# Shaping a minibinder to a hemerythrin domain-containing protein

The surface covered by this binder combines helical faces, bearing arginine, histidine, leucine and tryptophan side chains, with loops near both ends of the chain. It belongs to a hemerythrin domain-containing protein from a Chitinophagaceae bacterium. All structures here are computed, and each outcome comes from comparing modelled interfaces, with nothing measured.

Target sequence: MSAEPIKRSKALLPLSREHHVDLLLAWKIRKGLNNHTEHRRMADYVRYLEENLMDGHFSDEEKLLFDLLPQEDEMCTHARNDHKQIRYLIAEICERKKDDNHLFRELSDLVEAHVRYEERELFPYLETKLSFEKLEEMEKILSAKHDVFNDTWQDTFWIE

Starting binder, 82 residues: MSEEKRELFQRLADAADDLYFSGEPDREEFRSLVAEVAAEIDEKDRKELEEKAAAVLAGEDYDDGTEELLEALAEAEVRLRQ

Modelled complex:
Amino acid sequence: MSAEPIKRSKALLPLSREHHVDLLLAWKIRKGLNNHTEHRRMADYVRYLEENLMDGHFSDEEKLLFDLLPQEDEMCTHARNDHKQIRYLIAEICERKKDDNHLFRELSDLVEAHVRYEERELFPYLETKLSFEKLEEMEKILSAKHDVFNDTWQDTFWIE
Amino acid sequence: MSEEKRELFQRLADAADDLYFSGEPDREEFRSLVAEVAAEIDEKDRKELEEKAAAVLAGEDYDDGTEELLEALAEAEVRLRQ
């Protein structure tokens, strides 16, 4: 059964926009692997995105949204675990000298699955758990902290 | 790529998400944004952009519609740098 379209709250829109960058990262990694791109070039891009977008994105989701729910909330725990595993994979990719396609494939797959989980399951769930007043408060906070990301990376390894 | 073109690409990406996630999607706005983007990108990228936009309008799954549109935009952006 196909899902009905879900109205996205304005409060979470800044985070959803950042998920486009995450989905593109997964795609860029797959293109780089298919192109046999040197792993260091891909790792450098992964580090760039982690430092300039993903770490702040994960931290704000946890501190501003997930912490509003009980610590044991299963939906939020799933997302926190994804964040931990993504950070782990990024650290392994950036800190190791091994030529290991498997880590890049794992990161690509996990980032895609995580974004889909957040957009299709977690964000709609959060919108049912948070009051209208809280969502309006979050809209102001997230909009101020999360401007449209400007990806300035010059080594466009995902394009032949 | 100029800030204005980057903002235009972002508006198209947002409109694609609205078509997929919104209970009240604005298909006419999406079509208008596709036309504006197509006018700003290299001719070589236009057919692919329009094909992916058509997939979004046809209601394809996110993987086959919106994600592929995002990919087409990313490719077009690289060519504009040249």
């Amino acid at each position: 059964m196909s899902a009905e379209p879900i109205k996205r709250s304005k409060a979470l829109l800044p985070l959803s926009r950042e998920h486009h960058v995450d989905l593109l990262l997964a795609w860029k990694i797959r293109k780089g692997l298919n192109n046999h791109t040197e792993h260091r070039r891909m790792a450098d891009y992964v580090r760039y995105l982690e430092e300039n977008l993903m770490d702040g994105h994960f931290s704000d989701e946890e501190k501003l949204l997930f912490d509003l729910l009980p610590q044991e909330d299963e939906m939020c725990t799933h997302a926190r675990n994804d964040h931990k595993q993504i950070r782990y994979l990024i650290a392994e990719i950036c800190e190791r000298k091994k030529d290991d396609n498997h880590l890049f494939r794992e990161l690509s797959d996990l980032v895609e699955a995580h974004v889909r989980y957040e957009e299709r399951e977690l964000f709609p769930y959060l919108e049912t758990k948070l009051s209208f007043e809280k969502l309006e408060e979050m809209e102001k906070i997230l909009s101020a902290k999360h401007d449209v990301f400007n990806d300035t990376w010059q080594d466009t390894f995902w394009i032949e | 790529m100029s800030e204005e073109k980057r903002e235009l690409f972002q508006r198209l990406a947002d409109a694609a998400d609205d078509l997929y996630f919104s209970g009240e999607p604005d298909r006419e706005e999406f079509r208008s944004l596709v036309a504006e983007v197509a006018a700003e990108i290299d001719e070589k990228d236009r057919k692919e952009l329009e094909e992916k936009a058509a997939a979004v309008l046809a209601g394809e799954d996110y993987d086959d519609g919106t994600e592929e549109l995002l990919e087409a935009l990313a490719e077009a952006e690289v060519r504009l740098r040249q």

The binder's first helix lies against the target's I6, R8, R17, H20 and V148, while its fourth helix reaches L23, W27, R116, R120 and I159. Every mutation is in the binder, and each variant is built on and compared with the running best, initially the starting design.

## 1. Positions 21, 71 and 75

Changing F to Y at position 21, E to I at 71 and E to H at 75 is predicted to diminish binding sharply. In the first helix, the new hydroxyl hydrogen-bonds to the target's E119, but the ring leaves I6 and the binder shifts. In the fourth, I71 still meets the target's W27, while H75 loses the target's I159. The added bond apparently cannot offset the other changes, and the starting design stays.

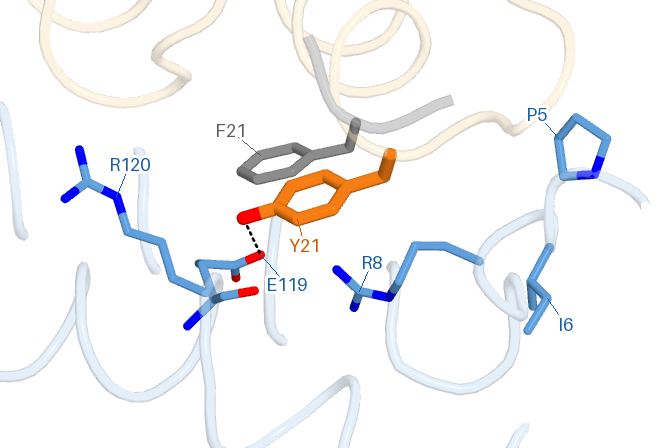
F to Y at position 21 near the target's I6, R8 and E119, with the old side chain gray, the new one orange and target residues blue. These views use one predicted model apiece and draw its polar contacts as dashes; only those that persist from model to model count as bonds in the text.

## 2. Positions 13, 21 and 75

With A to H at position 13, F to D at 21 and E to I at 75, predicted affinity decreases steeply. The model cannot place this binder reliably, so its contacts are unknown. Replacing the ring beside the target's I6 and R8 with a small charged group is one plausible cause.

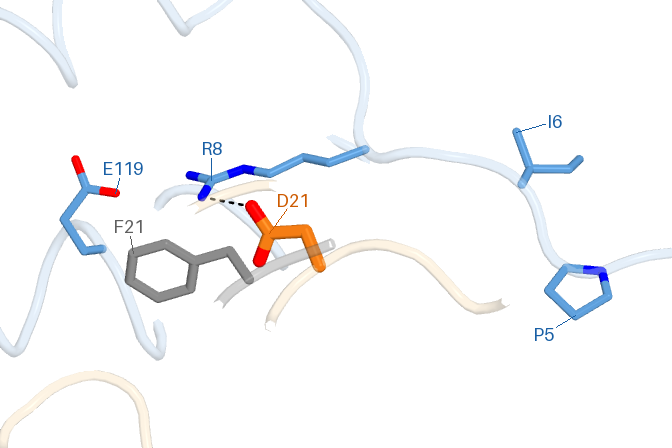
F to D at position 21, with the target's P5, I6, R8 and E119.

## 3. Positions 22, 70 and 71

A variant carrying S to D at position 22, L to E at 70 and E to A at 71 is far less likely to bind, by the model. The binder shifts, and its loop residue D22 gains a backbone hydrogen bond with the target's K7. However, E70 puts a charge where leucine lay against the target's H20, and A71 only grazes the target's W27. Poorer nonpolar packing may explain the loss.

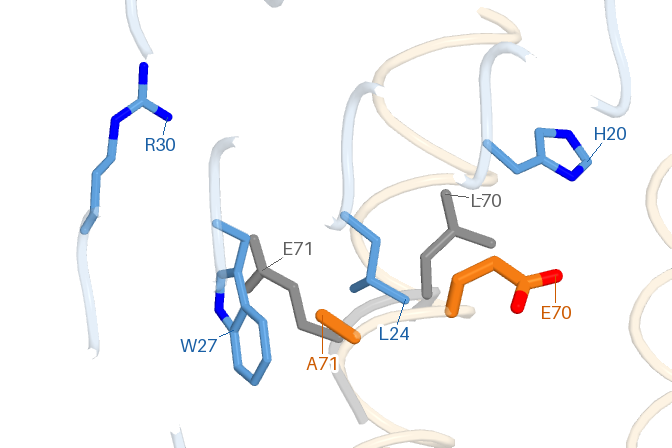
L to E at position 70 and E to A at 71, with the target's H20, L24 and W27.

## 4. Positions 63, 67 and 71

Together, D to S at position 63, E to L at 67 and E to D at 71 are expected to reduce affinity greatly. No dependable arrangement of the complex emerges. The binder's D63 and E67 originally form salt bridges in the target's R116 and R120 patch, and neither replacement can, which suggests that this patch needs an acidic partner.

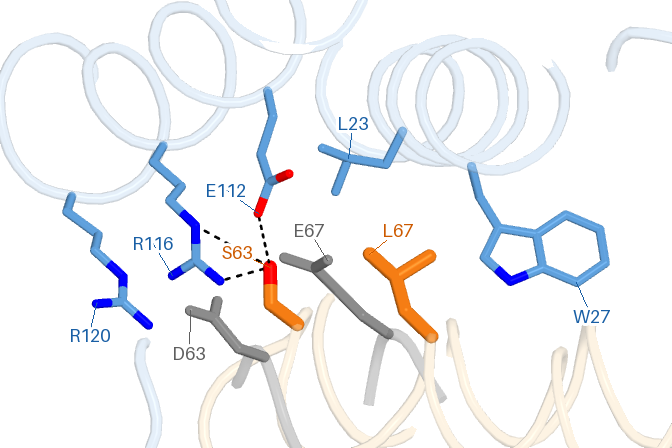
E to L at position 67 and D to S at 63, with the target's L23, R116 and R120.

## 5. Positions 6, 17 and 21

Predicted affinity decreases sharply with R to A at position 6, D to G at 17 and F to N at 21. The binder's placement is again uncertain. These mutations remove side chains that hydrogen-bond to the target's N150 and H20, along with the ring beside its I6, and glycine may also loosen the helix.

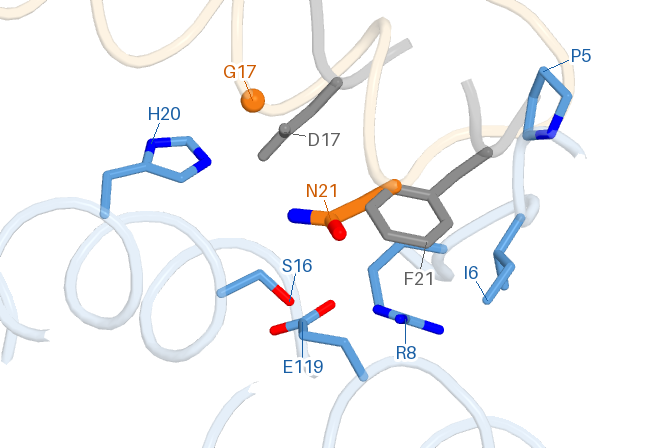
F to N at position 21 and D to G at 17, with the target's I6, R8 and H20.

## 6. Positions 14, 63 and 78

The combination of D to L at position 14, D to E at 63 and V to A at 78 is predicted to boost binding. L14 gives up a salt bridge to the target's R17 but lies against both R17 and V148. E63 keeps the bridges to the target's R116 and R120. The smaller A78 adds the target's W158 to its neighbours T156 and I159, and the binder shifts so that its F21 reaches the target's L13.

Closer nonpolar packing may be responsible, although no mutation can be credited alone. All three carry forward in the new running best.

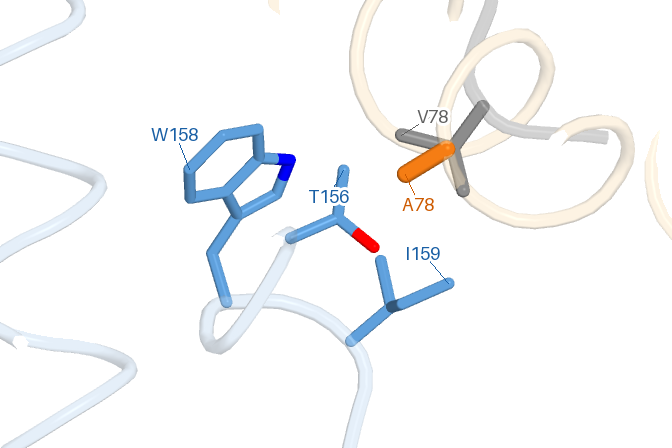
V to A at position 78, with the target's T156, W158 and I159.

## 7. Positions 17, 21 and 22

Changing D to Q at position 17, F to Y at 21 and S to G at 22 leaves predicted affinity about the same. Q17 loses the hydrogen bond to the target's H20, while Y21 makes one and keeps its ring among the target's R8, L13 and S16. Position 22 stays marginal to the interface. Tyrosine thus seems tolerable here, but the running best is unchanged.

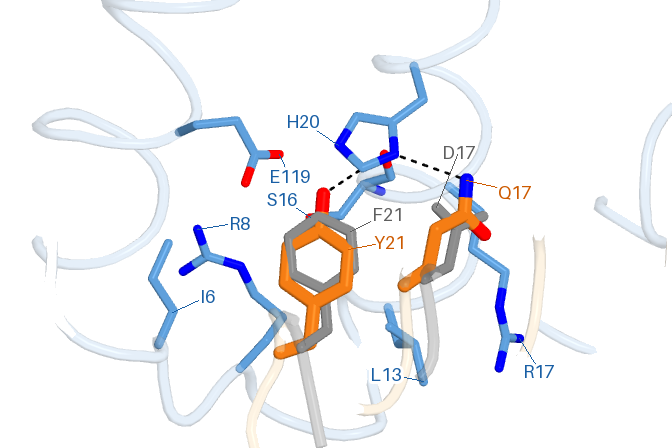
F to Y at position 21 and D to Q at 17, with the target's R8, L13, S16, R17 and H20.

## 8. Positions 10, 21 and 82

Introducing Q to R at position 10, F to A at 21 and Q to V at 82 is expected to reduce affinity. F21 fills a pocket formed by the target's R8, L13, S16, H20 and E119, whereas alanine reaches only L13. R10 trades the target's V148 and F149 for N150, and V82 retains the target's I159. The emptied pocket is the likeliest cost.

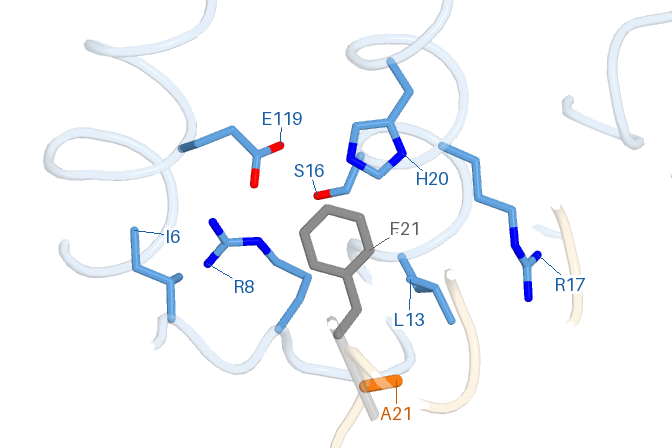
F to A at position 21, with the target's R8, L13, S16, H20 and E119.

## 9. Positions 17, 32 and 63

By the model, D to S at position 17, S to R at 32 and E to D at 63 make the binder about equally likely to bind. Serine preserves the hydrogen bond to the target's H20, and position 32 makes no lasting contact. The shorter D63 loses its bridges to the target's R116 and R120, so these appear dispensable in this setting. The variant is not adopted.

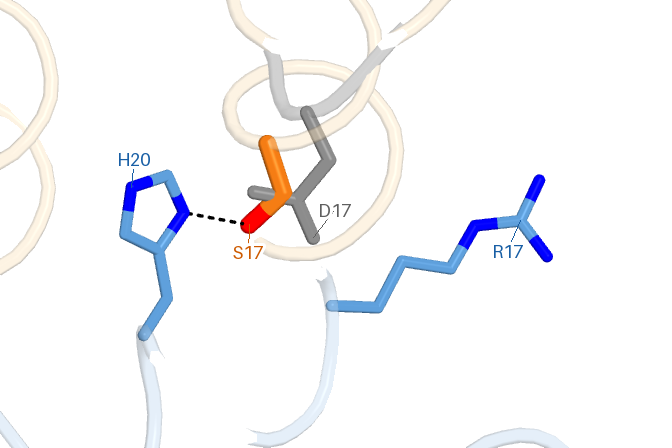
D to S at position 17, with the target's R17 and H20.

## 10. Positions 10, 62 and 74

Q to D at position 10, Y to H at 62 and A to S at 74 are predicted to diminish binding severely. D10 loses glutamine's hold on the target's V148 and F149 backbone, and H62 no longer rests on the target's E4 and P5. S74 still touches the target's W27. Releasing both terminal loops probably outweighs a new bridge from the binder's D64 to the target's R116.

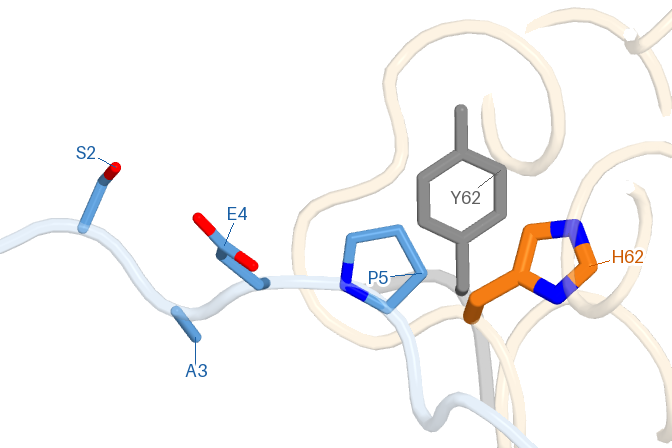
Y to H at position 62, with the target's A3, E4 and P5.

## 11. Positions 62, 75 and 81

With Y to L at position 62, E to T at 75 and R to Q at 81, predicted affinity increases. L62 stays against the target's E4 and P5 and adds a backbone hydrogen bond to A3, while the binder's L70 gains the target's L24. T75 keeps the target's I159 but gives up W27 and a salt bridge to K31. Q81 loses arginine's bonds to the target's D151 and W153 backbone.

A better seat on the N-terminal loop may outweigh these losses. This variant, with all three mutations, becomes the running best.

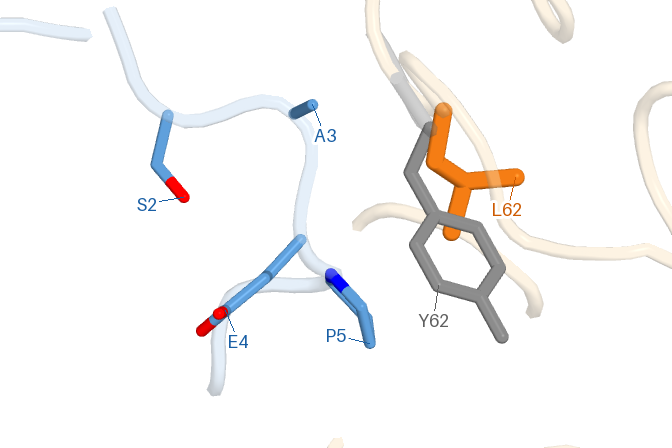
Y to L at position 62, with the target's A3, E4 and P5.

## 12. Positions 21, 67 and 71

The binder is less likely to bind, by the model, after F to Y at position 21, E to D at 67 and E to I at 71. Y21 fills the pocket and hydrogen-bonds to the target's E119, and I71 remains on the target's W27. D67 keeps the bridge to the target's R116 but no longer reaches L23. Since variant 7 tolerates tyrosine, positions 67 and 71 are the stronger suspects.

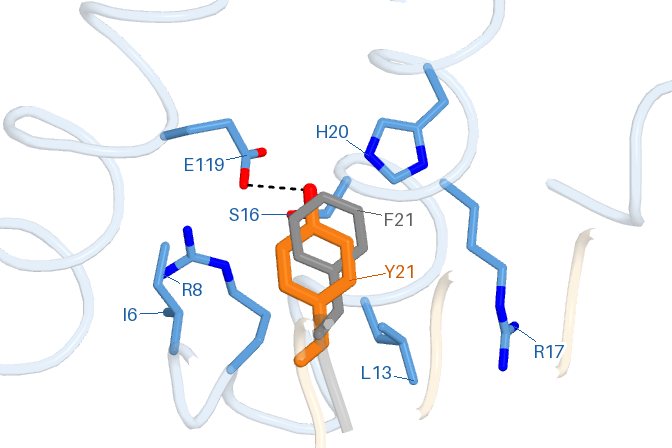
F to Y at position 21, with the target's I6, R8, L13, H20 and E119.

## 13. Positions 21, 66 and 71

Combining F to Y at position 21, T to L at 66 and E to I at 71 is expected to reduce affinity. L66 gains contact with the target's H20, but Y21 slips from H20 and I6, and the binder's T75 leaves the target's I159. Isoleucine at 71 recurs in losing variants, always alongside Y21. It still touches the target's W27, so its contacts reveal no clear defect.

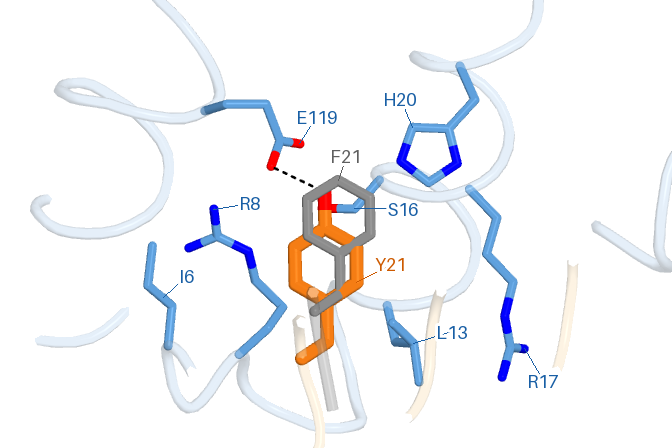
F to Y at position 21, with the target's I6, R8, L13, S16 and E119.

## 14. Positions 14, 17 and 18

Predicted affinity is little changed by L to Q at position 14, D to Q at 17 and D to N at 18. Q14 keeps the target's R17 and V148, Q17 hydrogen-bonds to the target's R17 backbone and H20, and N18 exchanges a salt bridge to that arginine for a hydrogen bond. Neutral polar groups seem adequate here. The running best stands.

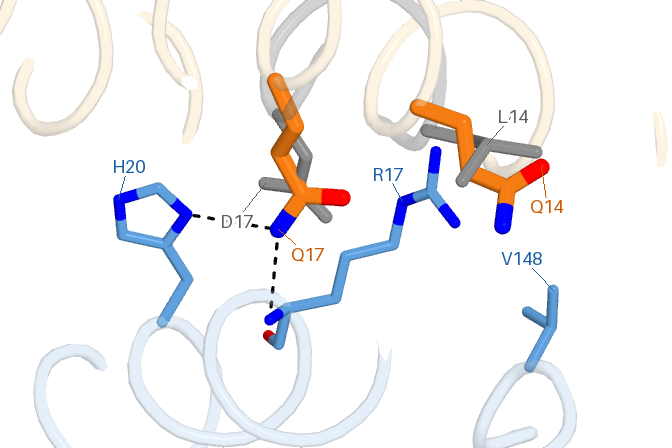
D to Q at position 17 and L to Q at 14, with the target's R17, H20 and V148.

## 15. Positions 14, 67 and 82

A large decrease in predicted affinity follows L to F at position 14, E to R at 67 and Q to L at 82. F14 retains the target's R17 and V148, and L82 retains its I159. R67, however, loses the target's L23 and puts a positive charge beside R116 in place of a salt bridge. Repulsion is the most plausible explanation.

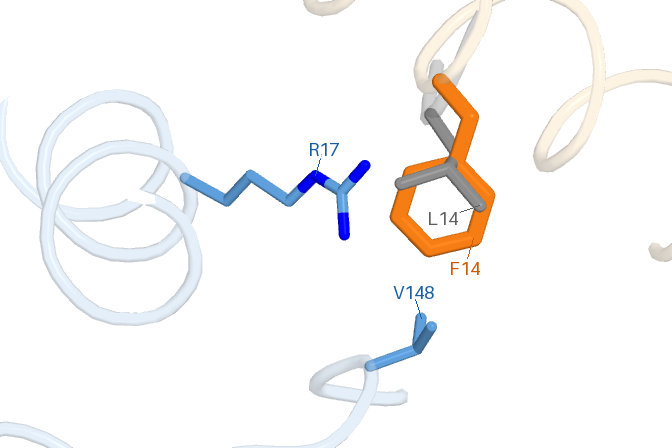
L to F at position 14, with the target's R17 and V148.

## 16. Positions 17, 63 and 71

Making D to E at position 17, E to Q at 63 and E to W at 71 is predicted to diminish binding greatly. E17 keeps the target's H20 but loses R17, Q63 trades its bridge to the target's R120 for a hydrogen bond, and W71 lies against the target's W27. Variant 9 loses similar contacts at 17 and 63 without penalty, so the bulky tryptophan is suspect, though the contacts do not explain so large a drop.

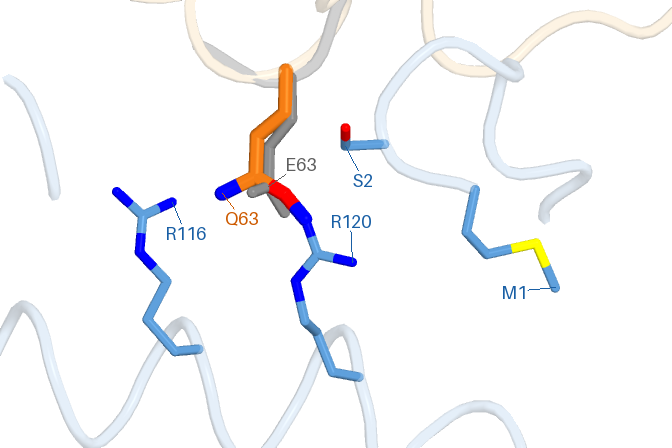
E to Q at position 63, with the target's R116 and R120.

## 17. Positions 14, 17 and 61

L to D at position 14, D to Q at 17 and D to N at 61 are expected to leave affinity essentially unchanged. D14 exchanges contact with the target's V148 for a salt bridge to R17, Q17 hydrogen-bonds to the target's R17 and H20, and the loop residue N61 settles against its A3. Leucine at 14 therefore appears replaceable, and the running best is retained.

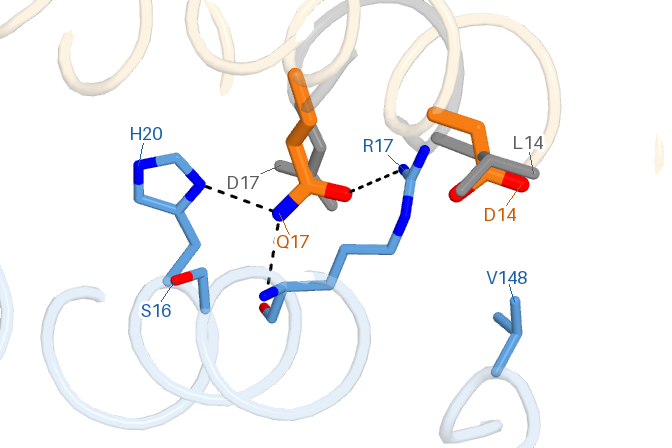
D to Q at position 17 and L to D at 14, with the target's R17, H20 and V148.

## What the predictions favor

The overall best is variant 11, which includes the mutations of variant 6. Its interface is confidently modelled, and its predicted affinity is far higher than that of the starting design.

Final binder: MSEEKRELFQRLALAADDLYFSGEPDREEFRSLVAEVAAEIDEKDRKELEEKAAAVLAGEDLEDGTEELLEALATAEARLQQ

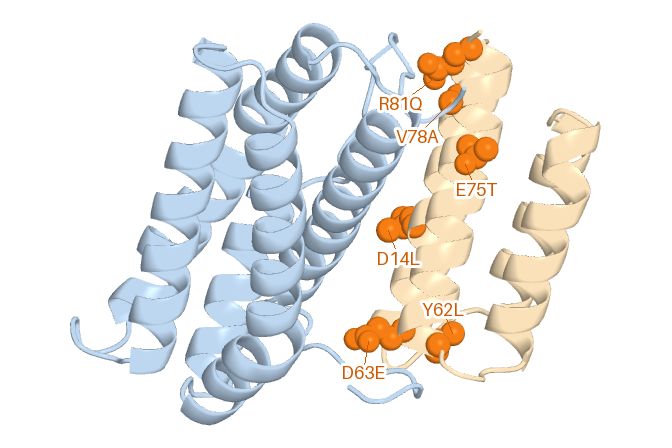
The whole final complex, with the target pale blue, the binder pale orange and side chains that differ from the start as orange spheres.

Because mutations always arrive in groups, the preferences of single positions remain inferences. On the binder's first helix, the predictions favor an aromatic ring at 21, in the pocket around the target's L13 and H20, and glutamine at 10 against the target's F149 backbone. Positions 14, 17 and 18, facing the target's R17, are more forgiving: 14 accepts leucine, glutamine or aspartate, 17 accepts aspartate, glutamine or serine, and 18 accepts aspartate or asparagine.

On the fourth helix, they favor glutamate at 67, long enough to touch the target's L23 while pairing with R116, and glutamate at 71 against the target's W27. Leucines suit 62, on the target's E4 and P5, and 70, on its H20 and L24. An acid at 63 and small residues at 75 and 78, near the target's I159, complete the favored pattern.

The changes to avoid are removing the ring at 21, placing positive charge beside the target's R116, and putting a charge at 70. Replacing the binder's E71 also calls for caution, since every variant that does so is predicted to bind more weakly.